Substitutions in a nanobody against a DUF4232 domain-containing protein

The target was a DUF4232 domain-containing protein from Actinomycetaceae, possibly just one domain of it.

Target sequence: MLFSSATRSLEERQAILDSVQEREVAAPIAECSPENLDFKIGDHSTTASVGSGWNTQITVTNKGSEPCLTDGSASSVGLVVTSGTYQLVDTTACGDPEDTKPLLIGSGRSWNTTVSWDGNDYQDCNPGDVAAAGTYVMKIKFLDEDKGEITVQLQDVATE

Starting nanobody (VHH, 123 residues): EVQLVESGGGLVQPGGSLRLSCAASGFSISSVYGIGWVRRAPGKGEELVAYIRPSKGSTWYADSVKGRFTISADISKNTAYLQMNSLRVEDTAVYYCARLDPEEGNDVLRLYWGQGTLVTVSS

Backbone model:
């Protein structure tokens, strides 16, 4: 039955949501301590075409025993893109600090999100020219901490 | 446009009472998984104080307020309330109405906050 898969998935999502809601909100809320968070950088490319940008998924897991509160907003999680000593953008500095995204992560539960760069140079958080071919470093930031760096080669789009 | 507007805060002496209101617009409070109150005391983090599941009518309270605070919802007015009795100095905080929903594609709850209303308990 075509709706059986969709219906079962919705029922599974509903059951998970009910468990998460009751468990998460029944406990005291505290900010997540860094020592209780496990941070993983997902699979990613080390090359990109000029103008295509770059992204990766990240996973934040609460390995503590209690639910905790974190911030999933653009000011909290993002990328610092550099080439040599030149910084093209810090996406977290361009977010509205008043636009928070509070997330409650239960014990053993994970939050997944994507950090991305559109492939442009920036001036005062305004996109400028497309970044030229070359070597770029993608520094992943979460809650104002460096979580890893990935070197990405931007390659020219083949001319036809 | 989704909005939560808190009201009812103010200055009160220890032992006094206040009733906070949270007027919701842009959604029905009967359609969310939870609506509740979070407070932020000076120099402290957020504390979930109380919540109600409007569809089930079930309530929850933090140990710090159990027996003193009562959360309720009036679906016809699309408004949640927090009745706060026997107030103590340590209840001083900005109180935020919070909508709790599952974060799509994730195993976490997202909280949407109002602007907050200040409650000051001082002699």
């Amino acid at each position: 039955m075509l709706f059986s898969s969709a219906t079962r998935s919705l029922e599974e999502r509903q059951a998970i949501l009910d468990s998460v809601q009751e468990r998460e909100v029944a406990a005291p809320i505290a900010e997540c301590s860094p020592e209780n968070l496990d941070f993983k950088i997902g699979d990613h490319s080390t090359t990109a075409s000029v103008g295509s940008g770059w992204n990766t998924q990240i996973t934040v897991t609460n390995k503590g025993s209690e639910p905790c509160l974190t911030d999933g907003s653009a000011s909290s999680v993002g990328l610092v893109v550099t080439s040599g000593t030149y910084q093209l953008v810090d996406t977290t500095a361009c977010g509205d600090p008043e636009d928070t995204k509070p997330l409650l992560i239960g014990s053993g539960r994970s939050w997944n999100t994507t950090v991305s760069w559109d492939g442009n140079d920036y001036q005062d958080c305004n996109p400028g020219d497309v970044a030229a071919a070359g070597t770029y470093v993608m520094k992943i930031k979460f809650l104002d901490e460096d979580k890893g760096e990935i070197t990405v080669q931007l390659q020219d789009v083949a001319t036809e | 446009e989704v909005q939560l507007v808190e009201s009812g805060g103010g200055l009160v002496q220890p032992g006094g009472s206040l009733r906070l209101s949270c007027a919701a617009s842009g959604f029905s409070i009967s359609s969310v998984y939870g609506i509740g109150w979070v407070r932020r005391a000076p120099g402290k983090g957020e504390e979930l104080v109380a919540y109600i599941r409007p569809s089930k009518g079930s309530t929850w309270y933090a140990d710090s307020v159990k027996g003193r605070f009562t959360i309720s919802a009036d679906i016809s007015k699309n408004t949640a309330y927090l009745q706060m009795n026997s107030l103590r100095v340590e209840d001083t905080a900005v109180y935020y109405c919070a909508r709790l929903d599952p974060e799509e594609g994730n195993d976490v709850l997202r909280l949407y906050w109002g602007q907050g209303t200040l409650v000051t308990v001082s002699s």

The site comprised target strand residues L69, P102–I105 and R109–N112, bordered by K101, a loop spanning V25–E31, and the stretch around L17. The binder's CDR3 lay along the strands, while CDR2 and framework residues met the loop. Numbering is sequential along each chain and follows no antibody scheme. All structures and binding outcomes here were computed, not measured.

1. Given R110Y, the binder was predicted to bind worse than the starting design, the initial parent sequence. In CDR3, R110 had rested against target K101 and L103, despite sharing the lysine's positive charge. The tyrosine variant could not be placed reliably on the target, perhaps because a rigid ring fitted poorly where a flexible chain had lain.

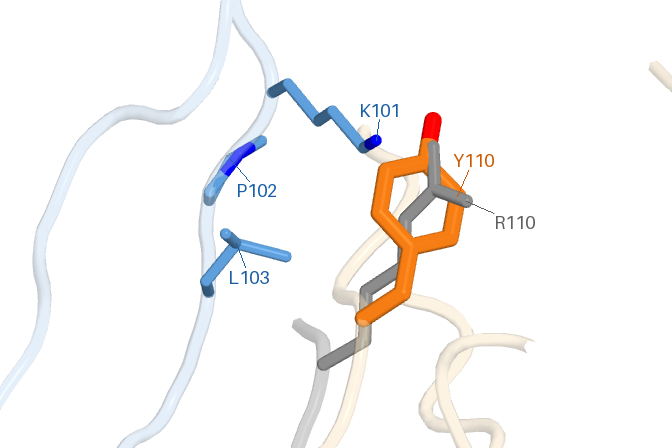
R110Y beside target K101, P102 and L103, with the old side chain gray, the new one orange and target residues blue. Each close-up shows one of several predicted models, with close polar atoms joined by dashes; the text follows the consensus of the predictions, so the two can differ.

2. For the L109W variant, predicted binding was about the same. This CDR3 leucine had touched target V20 and L104, with a main-chain hydrogen bond to L104. Tryptophan kept both L104 interactions and reached target L17 and Q21 in place of V20, suggesting room for a larger hydrophobic group, although binder L48 and R53 lost contacts.

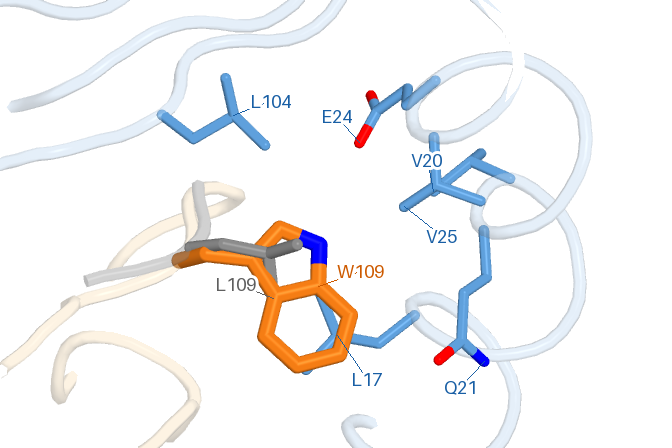
L109W with target L17, V20, Q21 and L104.

3. Predicted affinity after L109N was reduced. Where leucine had sat against target V20 and L104, asparagine left the complex without a dependable model. Since tryptophan was tolerated, the likely trouble was a small polar amide in nonpolar surroundings.

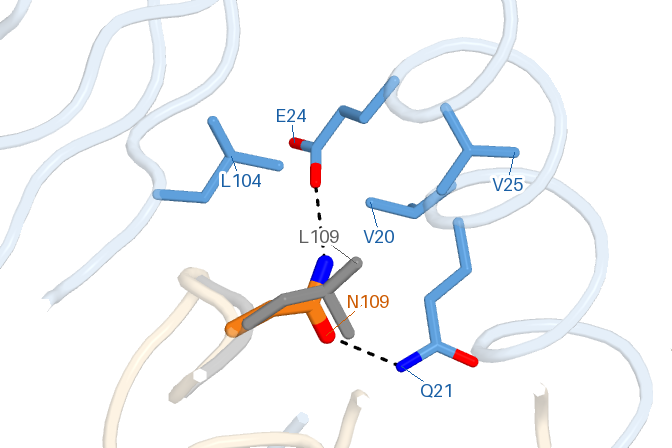
L109N with target V20, Q21, V25 and L104.

4. The binding outlook for P102K was likely neutral. The CDR3 proline had leaned on target L17, whereas lysine found no lasting partner. The binder shifted and its R53 lost a salt bridge to target D18, so these contacts appeared dispensable.

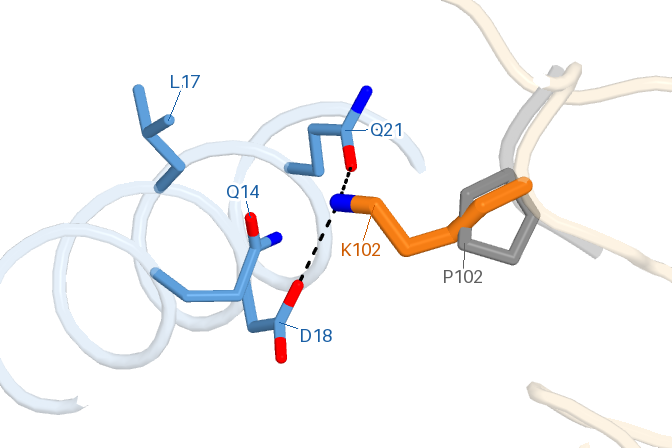
Binder P102K near target Q14, L17, D18 and Q21.

5. E104D, placed in the parent sequence, left predicted binding about where it was. Neither acid engaged the target consistently from this CDR3 position. The binder moved, its L109 gaining target L17 while its L48 and Y51 let go of target V25.

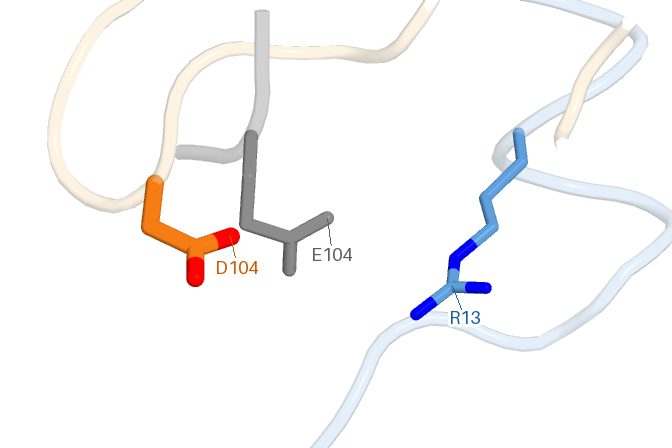
E104D near target R13.

6. P54A probably made a better binder, and it was carried forward. Neither residue at this CDR2 position held a target contact. The pose changed, and neighbouring R53 traded a hydrogen bond to target Q21 for packing against L17. Removing proline may have relaxed the loop, but the contacts alone did not explain the gain.

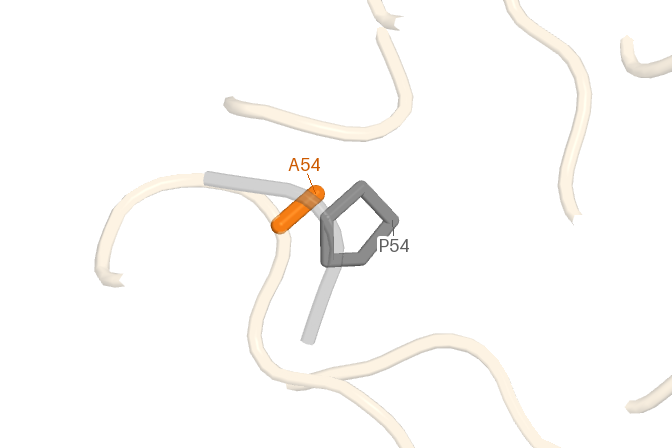
P54A, with no target residue near enough to show.

7. Given R110E, the binder was expected to bind better, and this variant became the parent sequence. Glutamate preserved the packing against target K101 and L103 while removing a positive charge beside the lysine, a plausible source of the gain. Elsewhere, binder E103 acquired a hydrogen bond to target W111. Unlike tyrosine, both arginine and glutamate offer a flexible aliphatic stem to this surface.

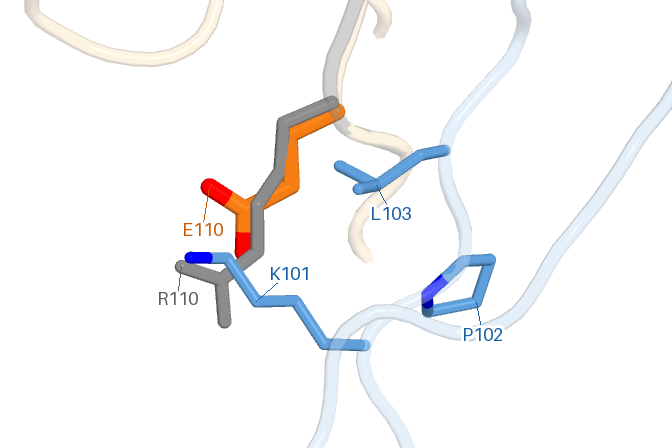
R110E beside target K101, P102 and L103.

8. For the variant combining K56D, D101E and E110R, predicted binding was better, and all three were kept. Position 56 in CDR2 lost its salt bridge to target D18, position 101 in CDR3 lost one to target R13, and the restored R110 again faced target K101. However, the binder settled differently: its L48 formed a main-chain hydrogen bond with target I29, its W60 moved from target V25 to I29, and its L111 packed against target P102. This seating may have outweighed the losses, though no single substitution could be credited.

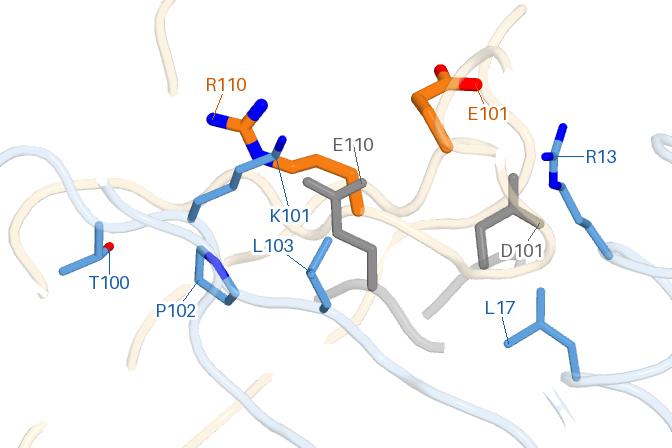
E110R and D101E with target R13, L17, K101 and L103.

9. Predicted affinity after D107N was essentially unchanged, and aspartate stayed. In this parent sequence, D107 in CDR3 lay against target R109 without a salt bridge, and the similarly shaped amide did likewise. Binder L111 lost its packing against target P102 at no evident cost.

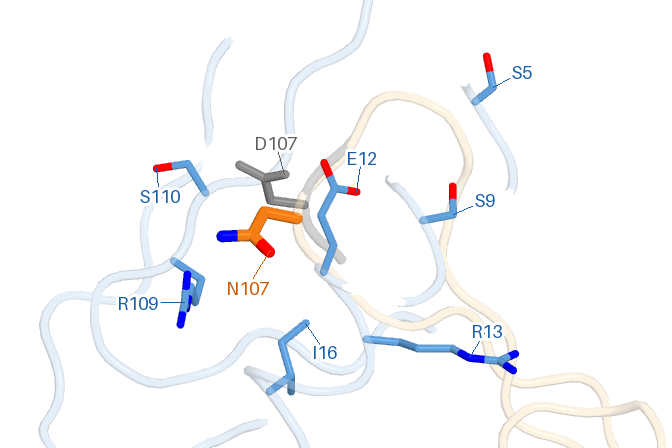
D107N near target E12, R13, R109 and S110.

10. With R53I, V108I and L109K together, the predicted binding outlook was strongly negative, and no credible binding geometry emerged. Binder R53 had touched target Q14 and paired with D18, binder V108 had nestled against target I105 and W111, and binder L109 against target I16 and L104. A charge in that last hydrophobic setting was a reasonable suspect, given L109N, but the lost salt bridge or extra bulk at 108 could also have contributed.

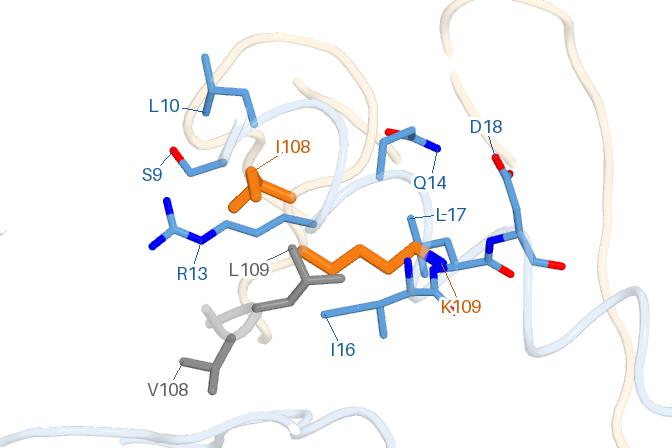
V108I and L109K, superimposed on the parent sequence's pose, near target R13, Q14, I16 and L17.

11. S55D, placed in the parent sequence, shifted predicted binding favorably and was retained. Neither serine nor aspartate at this CDR2 position had a persistent target partner, and binder L111 lost packing against target L69 and P102. The contacts did not account for the improvement; an effect on loop conformation or longer-range electrostatics was possible.

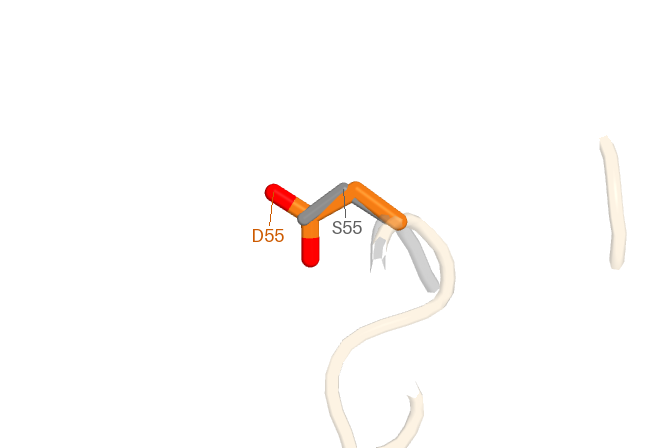
S55D, with the previous binder overlaid on the new pose and no target residue close enough to draw.

12. D107Y probably made a worse binder. In the current parent sequence, D107 formed a salt bridge with target R109 as well as lying against it. Tyrosine kept the packing and reached target E12, but gave up the charge pair, a loss that renewed packing by binder L111 apparently could not offset.

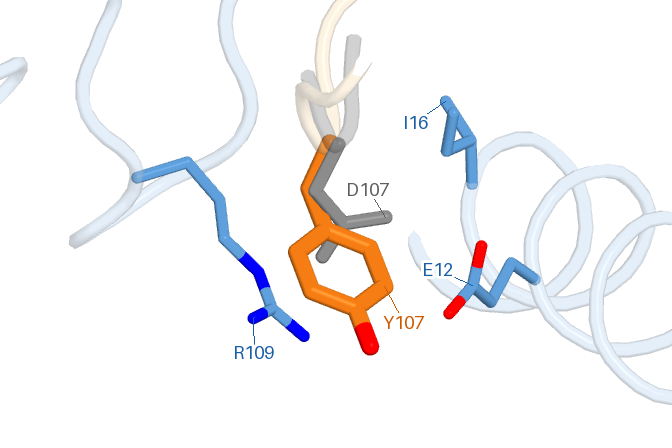
D107Y near target E12, I16 and R109, with the previous binder overlaid on the new pose.

13. Given D107Q, the binder was predicted to bind worse. Glutamine still touched target R109, and binder L111 regained its packing, but the salt bridge was again absent. Polarity without charge seemed insufficient here.

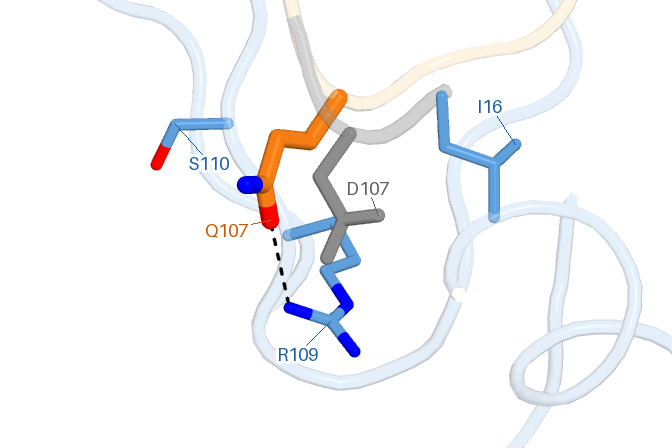
D107Q near target I16, R109 and S110, with the previous binder overlaid on the new pose.

14. For the D107N variant, now made with D55 present, predicted binding was worse. Asparagine retained aspartate's approximate shape and its contact with target R109, making this the cleanest comparison of charge. The same substitution had been neutral in trial 9, presumably because that parent sequence had no salt bridge there to lose.

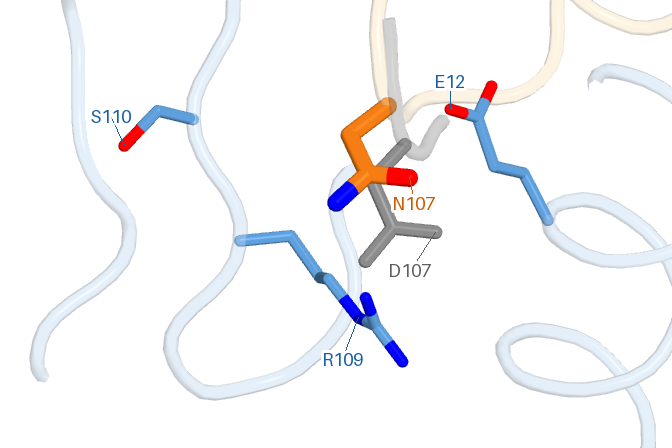
D107N near target E12, R109 and S110, with the previous binder overlaid on the new pose.

15. Predicted affinity after G57D was about the same, so glycine stayed. Neither residue made a stable contact from this CDR2 position, although binder P102 came to touch target R13. Adding acid to CDR2 was evidently no general route to improvement.

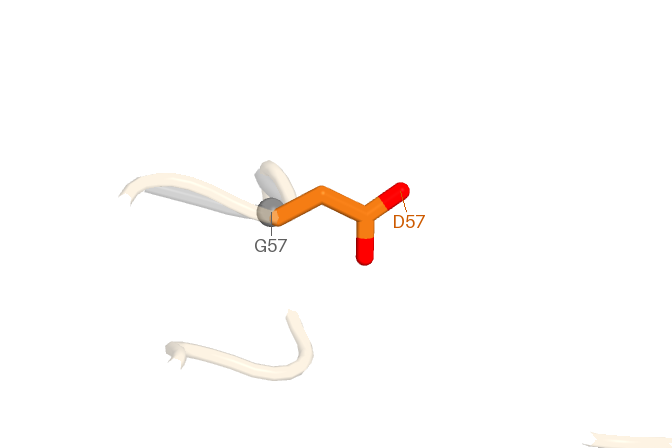
G57D, with the previous binder overlaid on the new pose and no target residue within drawing range.

16. The binding outlook for N106E was likely neutral, and it was not kept. In CDR3, N106 had packed against target W111 and N112 and hydrogen-bonded to the N112 backbone. Glutamate preserved all this and added hydrogen bonds involving target R8 and N112. The cost of stripping water from a carboxylate may have cancelled their benefit.

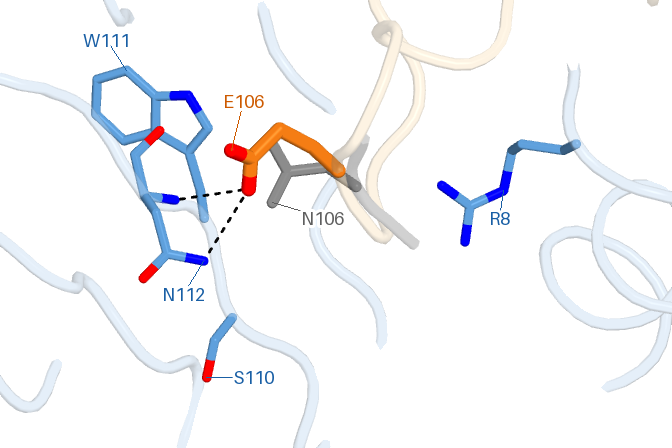
N106E near target R8, W111 and N112, with the previous binder overlaid on the new pose.

17. L109F, placed in the parent sequence, left predicted binding roughly where it was, and leucine remained. Phenylalanine kept the main-chain hydrogen bond to target L104 but lost the packing against it. The binder shifted away from target I29, while its V38 met target L69 and its R40 met the like-charged target R23. As with tryptophan, a large hydrophobic residue was tolerated without benefit.

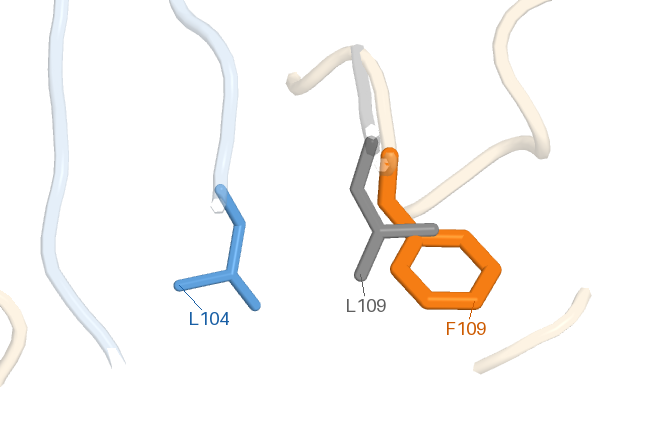
L109F beside target L104, with the previous binder overlaid on the new pose.

The best design came from trial 11 and was predicted to bind far better than the start. It carried P54A, S55D, K56D and D101E, with position 110 back at arginine. None of the four held a steady target contact, so any benefit from them was presumably indirect.

Final sequence: EVQLVESGGGLVQPGGSLRLSCAASGFSISSVYGIGWVRRAPGKGEELVAYIRADDGSTWYADSVKGRFTISADISKNTAYLQMNSLRVEDTAVYYCARLEPEEGNDVLRLYWGQGTLVTVSS

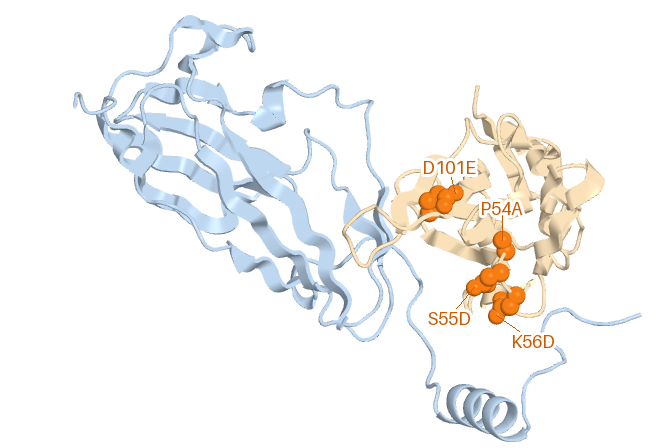
The final complex, with the target pale blue, the binder pale orange and side chains that differ from the start as orange spheres.

The predictions favored a CDR3 paired with the target strand, through main-chain hydrogen bonds from binder L109 and L111 to target L104 and P102. Around that pairing, binder V108 covered target I105 and W111, binder N106 met target W111 and N112, and the binder's acids E103 and D107 paired with target K101 and R109. Binder L48, W60 and D63 held the target loop at I29 and A26, while binder W113 rested on target P102.

The preferred binder side chains were a hydrophobic one at 109, aspartate at 107, and a flexible one at 110, where glutamate beat arginine when compared alone. In CDR2, the predictions favored alanine over proline at 54 and aspartate over serine at 55. They argued against a small polar residue, and possibly a charge, at 109, against tyrosine at 110, and against neutralizing 107 once it formed a salt bridge with target R109.